# Substitutions in an antibody Fv against a polyketide cyclase/dehydrase

The target is a polyketide cyclase/dehydrase from Alteromonadaceae.

Target sequence: MNALSAGLVPAMVISLSAHAEVKGIGEYGFIIENRVQVATSPEVSWSALVNDVGKWWPGDHSWFGKAENFSIAASAGGCFCEISGENQVQHMQVEVVQPPGLLRMTGGLGPLQSMGLYGALDWKLSGTDTGTEIVLTYKVHGFNPEGFKELAPIVDHVQGLQLGGLKDYLSADGPTK

Starting Fv, VH then VL, each chain numbered sequentially from its first residue: VH: EVKLLESGPGLVAPSESLSITCTISGFSNTDGDVSWIRQPPGKGLEWLGVIGEFGQTHFNSLFKSRLSITRDNSKSQVFLEMDSLQTDDTAMYYCAKSLLGPVILYWGQGTSVTVSS VL: EIVMTQSPKFMSTSIGDRVNITCKATQNVDELLTWYQQKPGQSPQALIFLAEYQATGVPARFTGSGSGTDFTLTINNVKSEDLADYFCLQESSYPLTFGSGTKLEIK

Co-folded model of the target and the binder:
Amino acid sequence: MNALSAGLVPAMVISLSAHAEVKGIGEYGFIIENRVQVATSPEVSWSALVNDVGKWWPGDHSWFGKAENFSIAASAGGCFCEISGENQVQHMQVEVVQPPGLLRMTGGLGPLQSMGLYGALDWKLSGTDTGTEIVLTYKVHGFNPEGFKELAPIVDHVQGLQLGGLKDYLSADGPTK
Amino acid sequence: EVKLLESGPGLVAPSESLSITCTISGFSNTDGDVSWIRQPPGKGLEWLGVIGEFGQTHFNSLFKSRLSITRDNSKSQVFLEMDSLQTDDTAMYYCAKSLLGPVILYWGQGTSVTVSS
Amino acid sequence: EIVMTQSPKFMSTSIGDRVNITCKATQNVDELLTWYQQKPGQSPQALIFLAEYQATGVPARFTGSGSGTDFTLTINNVKSEDLADYFCLQESSYPLTFGSGTKLEIK
């Protein structure tokens, strides 16, 4: 958005670095993308992603009420799990681990499982002059009789909040482990 | 196509309790968050509370002491209980549902509740 | 609690006109703002969610804009069936709070 001369066009349209986008919607699925910039190195950012998910995942995005119940086993075939006593959810399965740049998981994250939806969720970390860009891409497919026009923007927003949790964690004194 | 239908008593005597059932039907996403909302005659909408898929609740503090929200996922039903009704609790009562997350997209037709002796 | 100030409370307009209805929040609600239409004798129906996305079946002439604290619902090319009450809802924090409503009438 090009500003005219000084002060006449408000420039508060975009918060710095946050970017969420519905990339496409089709009959049998959708693609969404969320981006953030963090000041931490790719290696520190990666460690927070895979080792500290229980500290940065939004607590109200949980089945059992606490973010601390979440873990990622960062190995091929590993679980992105939420466990509380006897109650367990595999939210996604880990398929690709290429530290510090790529974590790929597959499945229907959270409530998408019961909707019969499935997809590939990629966390891509790329070094920048000022730290790391983290790009979260979810390519979802399946049958939804109501279509994806409403679902896709909502999933995009929800994942923006989840990625925002990681960003906030990395911006504070978060990664201590 | 998600559908919600409220079923309630219609008429309640002052100081008595209200019980309303929300029955959810449709092919997909019959689980998930359900809110209760009311609309007094000629007035705006008031959010009463919400119940999540696994029974977690939040209540509007104005009503918290006299509200209970529960669900039975095996029947796809959500229940509103409200105690100690007074005449100003007369309203249309709605259940409403999110697709996922906080965004409310689907509303029932509402059930009218009149509090009168 | 977040107070949603909706204006105008009443608007009289002509078929074909463009109408703007605004909601202002007392605190940042990001994009978590939904617009509803309530026709006489009916329950509310979603028009716009996440401030800008059209709900299923909503005509393209309904659009939404804004983020943070200031939000606008725009009705382009008003039609007779648009006679209704309109409400916003913030969904950012509990308790969820509605705007007081706008009654739209056709001259």
């Amino acid at each position: 958005m090009n500003a005219l001369s000084a002060g006449l066009v408000p420039a508060m349209v975009i918060s710095l670095s946050a970017h969420a986008e519905v990339k496409g919607i089709g009959e049998y699925g959708f693609i969404i993308e969320n981006r953030v910039q963090v000041a931490t190195s790719p290696e520190v950012s990666w460690s927070a992603l895979v080792n500290d998910v229980g500290k940065w995942w939004p607590g109200d995005h949980s089945w059992f009420g606490k973010a601390e119940n979440f873990s990622i086993a960062a190995s091929a075939g590993g679980c992105f799990c939420e466990i509380s006593g006897e109650n367990q959810v595999q939210h996604m399965q880990v398929e690709v681990v290429q530290p510090p740049g790529l974590l790929r998981m597959t499945g229907g994250l959270g409530p998408l499982q019961s909707m019969g939806l499935y997809g590939a969720l990629d966390w891509k970390l790329s070094g920048t002059d000022t730290g790391t860009e983290i790009v979260l891409t979810y390519k979802v497919h399946g049958f939804n009789p109501e279509g994806f026009k409403e679902l896709a923007p909502i999933v995009d927003h929800v994942q923006g909040l989840q990625l925002g949790g990681l960003k906030d964690y990395l911006s504070a004194d978060g990664p201590t482990k | 196509e998600v559908k919600l239908l409220e079923s309630g008593p219609g008429l309640v005597a002052p100081s008595e309790s209200l019980s309303i059932t929300c029955t959810i039907s449709g092919f997909s996403n019959t689980d998930g968050d359900v809110s209760w909302i009311r609309q007094p005659p000629g007035k705006g909408l008031e959010w009463l509370g919400v119940i999540g898929e696994f029974g977690q609740t939040h209540f509007n503090s104005l009503f918290k002491s006299r509200l209970s929200i529960t669900r039975d996922n095996s029947k796809s039903q959500v229940f509103l209980e409200m105690d100690s009704l007074q005449t100003d609790d007369t309203a249309m009562y709605y259940c409403a549902k999110s697709l996922l997350g906080p965004v409310i997209l689907y509303w029932g037709q509402g059930t009218s509740v009149t509090v009168s002796s | 609690e977040i107070v949603m100030t909706q204006s105008p409370k009443f608007m009289s307009t002509s078929i074909g006109d463009r109408v703007n209805i605004t909601c202002k929040a007392t605190q940042n609600v990001d994009e978590l703002l939904t617009w509803y239409q309530q026709k006489p004798g009916q329950s509310p129906q979603a028009l716009i969610f996440l401030a800008e996305y059209q709900a299923t079946g909503v005509p393209a002439r309904f659009t939404g804009s804004g983020s943070g604290t200031d939000f606008t619902l725009t009705i382009n090319n008003v039609k007779s069936e648009d006679l209704a009450d309109y409400f916003c809802l913030q969904e950012s924090s509990y308790p969820l709070t509605f705007g007081s409503g706008t009654k739209l009438e056709i001259k």

Every structure and every binding outcome described here is a computer prediction, not a laboratory measurement.

1. The first mutant carries two CDR-H2 substitutions in VH, F54M and Q56V. Together they are predicted to be beneficial, and the mutant becomes the baseline. In the starting design, VH F54 lies against W63 of the target, while VH Q56 has only marginal contact with S62. In the mutant, M54 reaches both W63 and F64, and V56 rests against F64 and G65. The neighbouring VH E53 also gains contact with W63, although VH F27 loses F143 and VH L100 loses L151. A likely reason is that a nonpolar valine suits the surface beside F64 better than a polar glutamine does, but the two substitutions are not separated here.

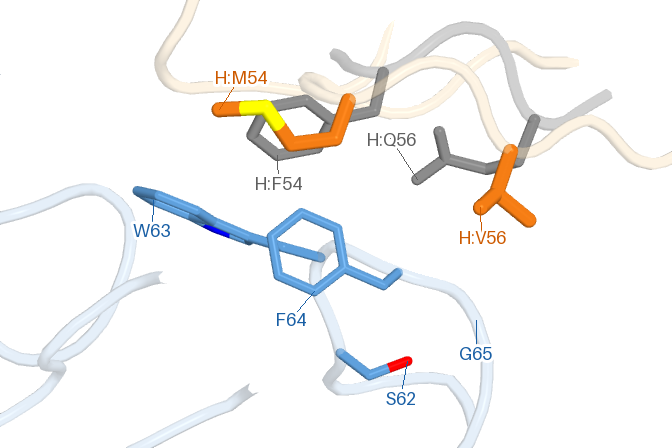
Close-up of VH F54M and Q56V, with the old side chains in gray, the new ones in orange and target residues S62, W63, F64 and G65 in blue. Here and below, any dashes link polar atoms that lie close in one sampled model; the text follows the consensus of the predictions, so the two can differ.

2. The next mutant has one substitution in CDR-L2, VL E52D, which is predicted to be neutral, so the baseline is unchanged. VL E52 has no steady partner on the target, and D52 comes only marginally close to H19. The substitution keeps the negative charge and shortens the side chain by one carbon. With so little contact before or after, there is probably not much for it to alter.

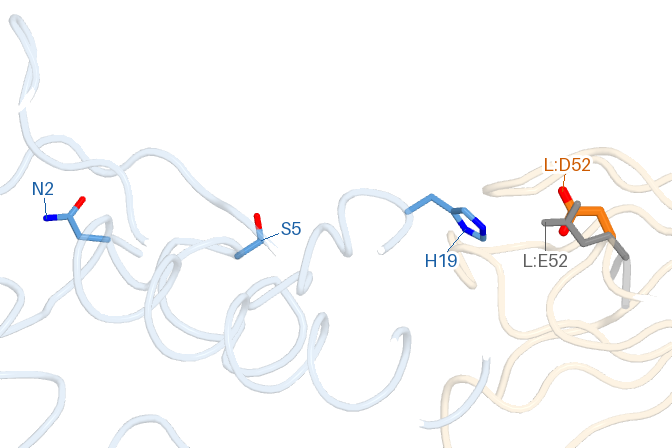
Close-up of VL E52D, with target residues N2, S5 and H19.

3. In CDR-H3, the substitution VH L100Y makes the mutant more likely to bind, by the model, and it is carried forward as the new baseline. VH L100 sits against P111, I154 and V155, in the helical part of the target site. Y100 keeps all three and adds L112, L151 and V158. The hydrogen bond from VH Y106 to E150 is lost, yet the prediction still improves. The larger aromatic side chain probably covers more of this nonpolar surface than leucine can.

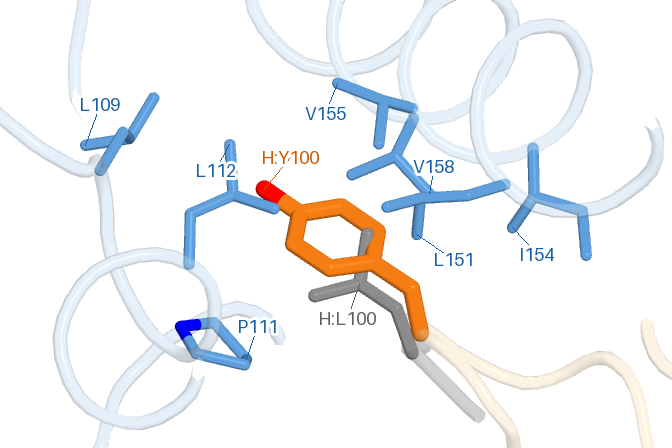
Close-up of VH L100Y, with target residues L109, P111, L112, L151, I154, V155 and V158.

4. VH G52K places a long, positively charged side chain in CDR-H2. It is predicted to be tolerated, with no clear gain, and the baseline stays in place. G52 makes no steady contact with the target, whereas the K52 side chain hydrogen-bonds to the backbone of D60. Elsewhere, VH S28 gains a hydrogen bond to N144 and VH V56 loses its contact with G65. The new polar contact may be offset by the nonpolar one lost, which would fit a level result.

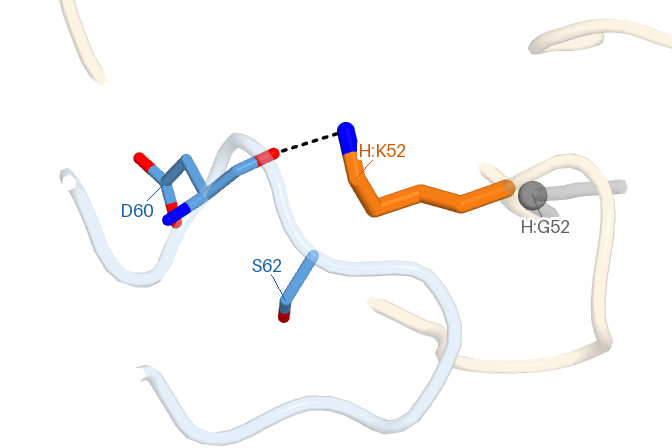
Close-up of VH G52K, with target residues D60 and S62.

5. Another glycine is replaced in CDR-H3, this time by an acid: VH G101E. The model rates the mutant about as likely to bind as the baseline, which is kept. G101 has only slight contact with V158. E101 hydrogen-bonds to H61 and also lies against H61 and P111, while the adjacent VH P102 gains contact with I154 and V158. These contacts look favorable, and they do not explain why the prediction fails to rise.

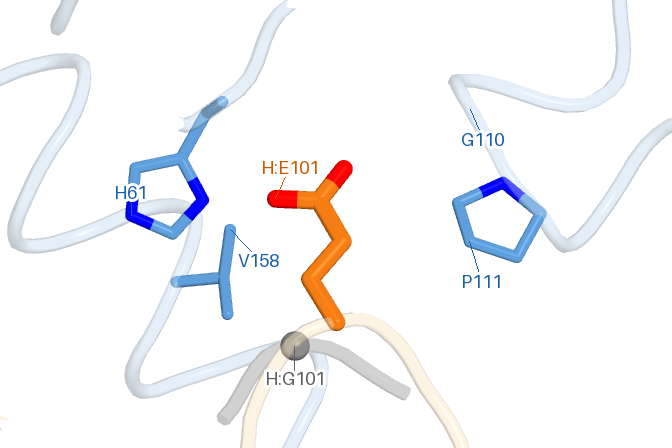
Close-up of VH G101E, with target residues H61, G110, P111 and V158.

6. VH Y100F removes only the hydroxyl group from the tyrosine now in the baseline. The substitution is predicted to be harmless but no improvement, so Y100 is retained. F100 still touches P111, L112, I154, V155 and V158, though not L151. VH Y106 regains a hydrogen bond to E150, while VH L99 loses contact with that same residue. The result suggests that the aromatic ring, rather than the hydroxyl, accounts for most of this position's value.

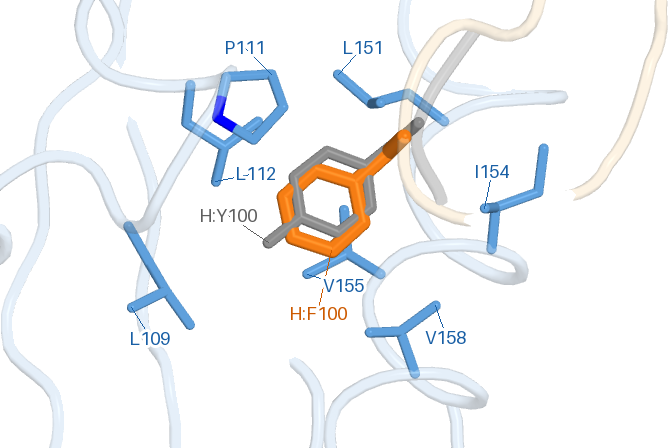
Close-up of VH Y100F, with target residues L109, P111, L112, L151, I154, V155 and V158.

7. Three substitutions are combined in this mutant: VH S28A in CDR-H1, VH M54F in CDR-H2 and VL E31K in CDR-L1. As a set they are predicted to be neutral, and the baseline does not change. F54 meets W63 and F64 just as M54 does. VH S28 has slight contact with N144 and E146, of which A28 keeps only E146. VL residue 31 stays at the margin of H157 whether it is glutamate or lysine, and VL D30 gains a hydrogen bond to H157. Methionine and phenylalanine are both large and nonpolar, so they may serve equally well at VH 54, although the other two substitutions could mask a small difference.

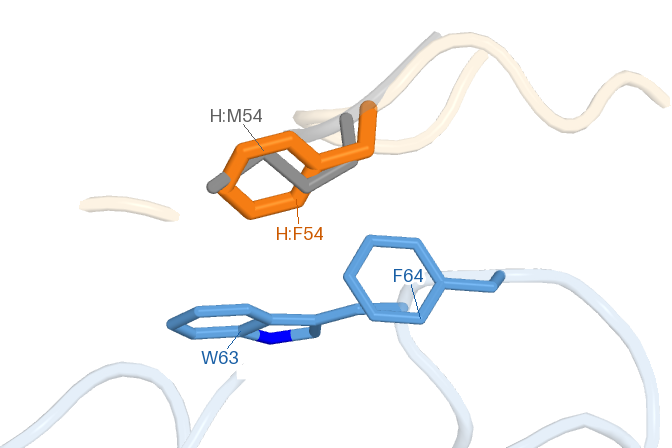
Close-up of VH M54F, with target residues W63 and F64.

8. This mutant joins VH Y100F to two VL substitutions, F49Y in the framework and T56I in CDR-L2. The combination is predicted to be damaging, and the baseline is kept. VL F49 lies against E150, P153 and I154; the Y49 side chain hydrogen-bonds to the backbone of E150 but loses P153. VL T56 hydrogen-bonds to E150 through both its backbone and its side chain, and I56 keeps only the backbone bond, along with side-chain contact. Since Y100F alone is predicted to be neutral, the harm probably involves the VL pair. Isoleucine cannot replace the lost side-chain hydrogen bond, but F49Y and T56I are not tested apart.

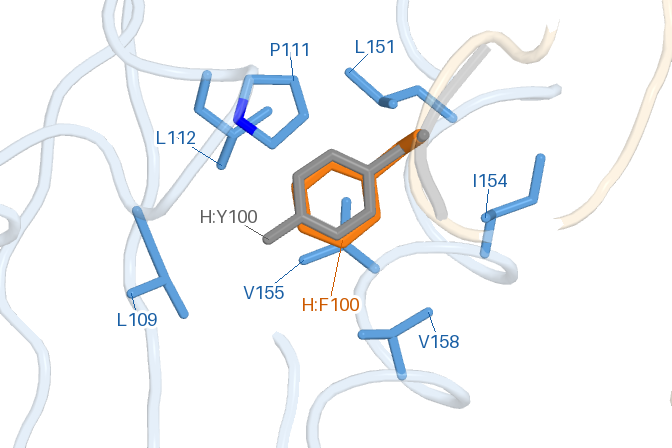
Close-up of VH Y100F, with target residues L109, P111, L112, L151, I154, V155 and V158.

9. VH V103F enlarges a nonpolar side chain in CDR-H3. By the model, the mutant is less likely to bind, and V103 remains in the baseline. Both V103 and F103 contact I154, so the direct partner is the same. Around it, VH N29 loses M115 and VH L99 loses E150, while VH E53 gains a hydrogen bond to S114. One plausible reading is that the bulkier ring disturbs its surroundings without gaining new surface of its own.

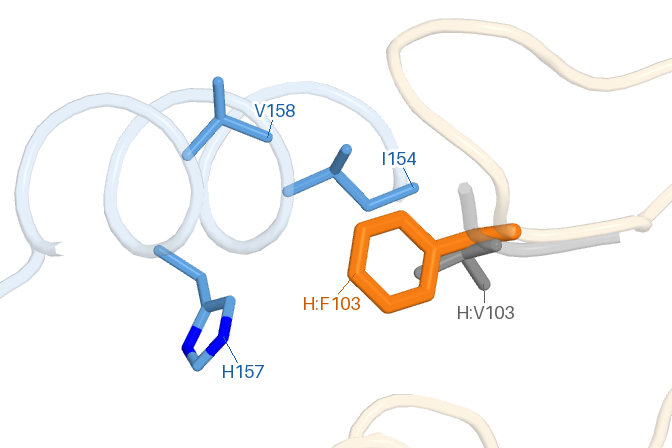
Close-up of VH V103F, with target residues I154, H157 and V158.

10. The next three substitutions are VH L99I in CDR-H3, VL L32T in CDR-L1 and VL F49L in the framework. Together they are predicted to be neutral, leaving the baseline as it is. I99 keeps L151 and I154 but loses E150. T32 stays against H157 and adds a hydrogen bond to it. L49 retains E150 but gives up P153 and I154, and VH N29 loses M115. The whole binder also shifts on the target, so these differences cannot be assigned to single side chains, and gains may be hiding losses.

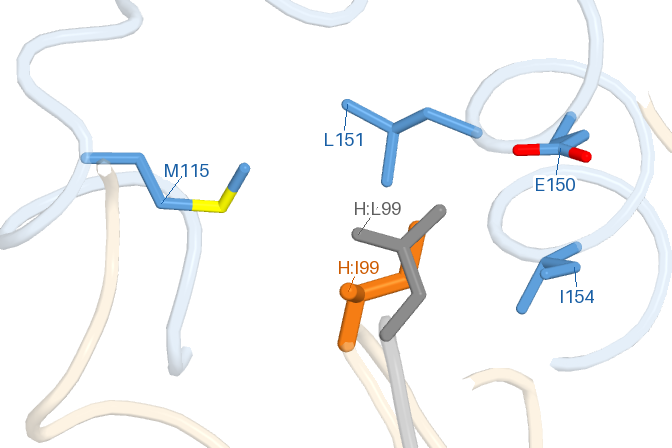
Close-up of VH L99I, with target residues M115, E150, L151 and I154.

11. VL L32D tests an acidic residue in CDR-L1. It is predicted to be tolerated, without advantage, and the baseline stands. L32 rests against H157; D32 does the same and also hydrogen-bonds to it. In VH, D31 gains a hydrogen bond to S114 and contact with M115, and Y106 gains a hydrogen bond to E150. Against that, N29 loses M115, and L99 loses E150 and L151. Histidine can pair with a polar or acidic group, which may compensate for the nonpolar side chain removed.

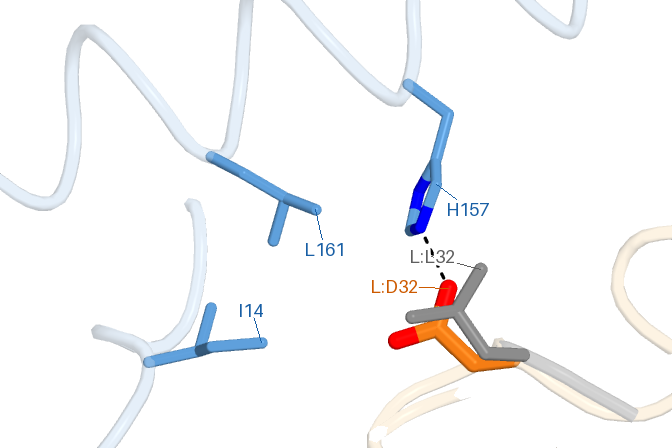
Close-up of VL L32D, with target residues I14, H157 and L161.

12. Here VH L105K in CDR-H3 is combined with VL D30T in CDR-L1 and VL L50M in CDR-L2. The model predicts no meaningful change, and the baseline is retained. L105 lies against E150, while K105 forms salt bridges with both E146 and E150. T30 hydrogen-bonds to H157, and M50 keeps I154 and H157 but loses P153. VH Y106 gains contact and a hydrogen bond with E146, and VH E53 gains a hydrogen bond to S114. VH L99 loses L151, however, and VL F49 loses P153 and I154. The lysine's charge suits the two glutamates, but lost nonpolar contacts may cancel that benefit.

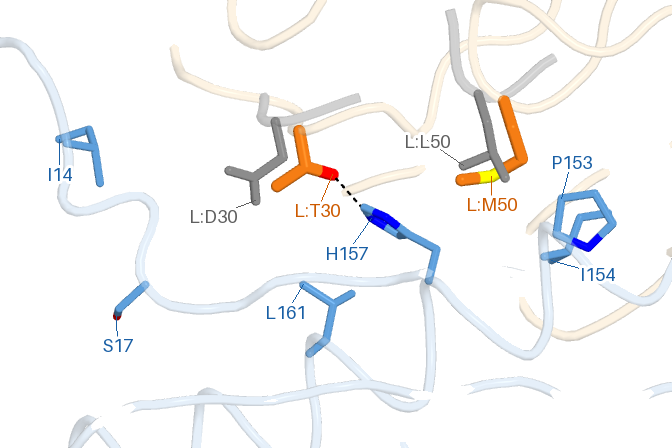
Close-up of VL L50M and D30T, with target residues I14, S17, P153, I154, H157 and L161.

13. A single framework substitution, VL F49E, is predicted to be strongly deleterious, and the baseline keeps F49. The phenylalanine lies against E150, P153 and I154. E49 still touches E150 and I154, but it loses P153 and brings a negative charge close to that of E150. VH L99 also loses its contact with E150. Repulsion between like charges, together with the loss of a nonpolar ring, is the likely cause.

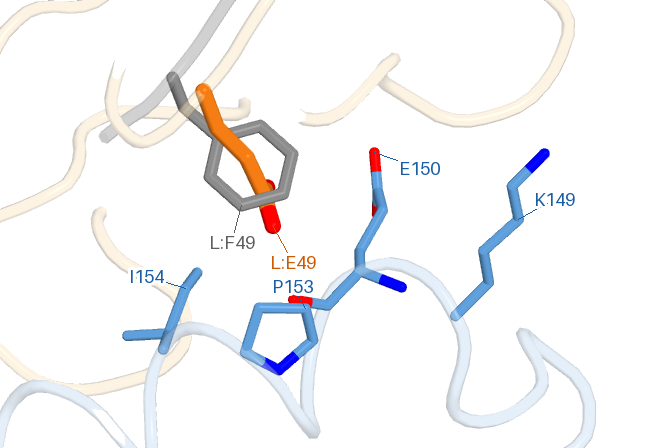
Close-up of VL F49E, with target residues K149, E150, P153 and I154.

14. VH V103F returns, now paired with VL F49L. The pair is predicted to be harmful, and neither substitution is carried forward. F103 again meets I154, as V103 does. L49 keeps E150 but loses P153 and I154, and VH L105 loses E150. V103F is also predicted to be harmful on its own, so it may be enough to explain this result; the share due to F49L is unresolved.

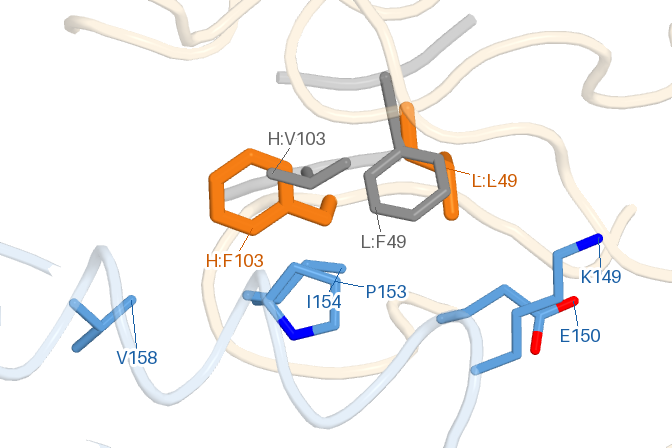
Close-up of VL F49L and VH V103F, with target residues K149, E150, P153, I154 and V158.

15. The last mutant combines VH G32H in CDR-H1 with VL Q54S and A55Y in CDR-L2. It is predicted to be advantageous and replaces the baseline. VH G32 has no steady contact with the target, whereas H32 lies against P111. VL Q54 also lacks a steady partner, and S54 forms a hydrogen bond to K149 through its backbone. VL A55 has slight contact with E150, which Y55 covers more fully. VH V2 gains a backbone hydrogen bond to E146. Larger side chains at VH 32 and VL 55 probably fill space left open by glycine and alanine, but the three substitutions are not separated.

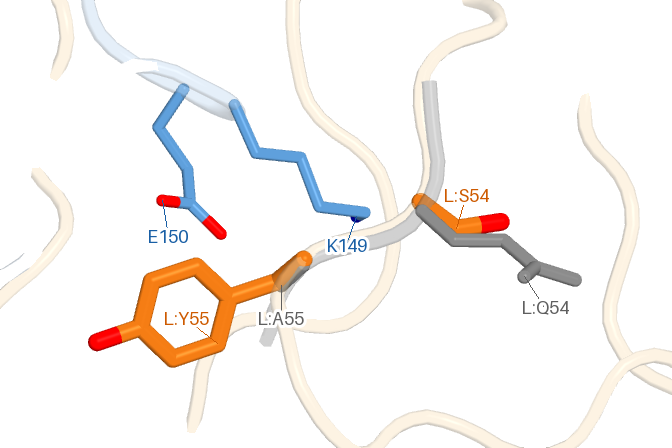
Close-up of VL A55Y and Q54S, with target residues K149 and E150.

This last mutant is the overall best, and the model rates it far more likely to bind than the starting design. It carries VH G32H, F54M, Q56V and L100Y, and VL Q54S and A55Y.

Final Fv, VH then VL: VH: EVKLLESGPGLVAPSESLSITCTISGFSNTDHDVSWIRQPPGKGLEWLGVIGEMGVTHFNSLFKSRLSITRDNSKSQVFLEMDSLQTDDTAMYYCAKSLYGPVILYWGQGTSVTVSS VL: EIVMTQSPKFMSTSIGDRVNITCKATQNVDELLTWYQQKPGQSPQALIFLAEYSYTGVPARFTGSGSGTDFTLTINNVKSEDLADYFCLQESSYPLTFGSGTKLEIK

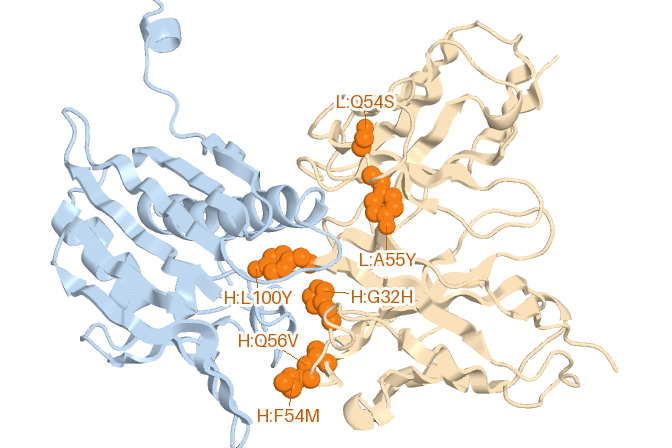
The whole final complex, with the target in pale blue, the binder in pale orange and the side chains that differ from the start as orange spheres.

What this target wants from a binder, as far as the predictions go, is a nonpolar center with well-matched polar contacts around it. At VH 100 they favor a large aromatic side chain against P111, L112, I154, V155 and V158; tyrosine and phenylalanine perform alike, and both appear to suit the site better than leucine. At VH 54 and 56 they favor nonpolar side chains facing W63 and F64, with methionine and phenylalanine seemingly interchangeable at 54. VH 103 is best left as valine, since both mutants with phenylalanine there are predicted to be worse.

VL 49 should stay nonpolar, and a negative charge beside E150 is the clearest thing to avoid. Phenylalanine is the safest choice, as tyrosine and leucine appear there only in combinations. VL T56 is also worth keeping for its hydrogen bonds to E150, though its own contribution is not isolated. VL 32, next to H157, accepts leucine or aspartate. Histidine at VH 32, with serine and tyrosine at VL 54 and 55, is favored as a set. New polar contacts at the edge, such as those of VH K52 and E101, are tolerated but bring no predicted gain, so an added hydrogen bond alone is a weak reason to choose a substitution.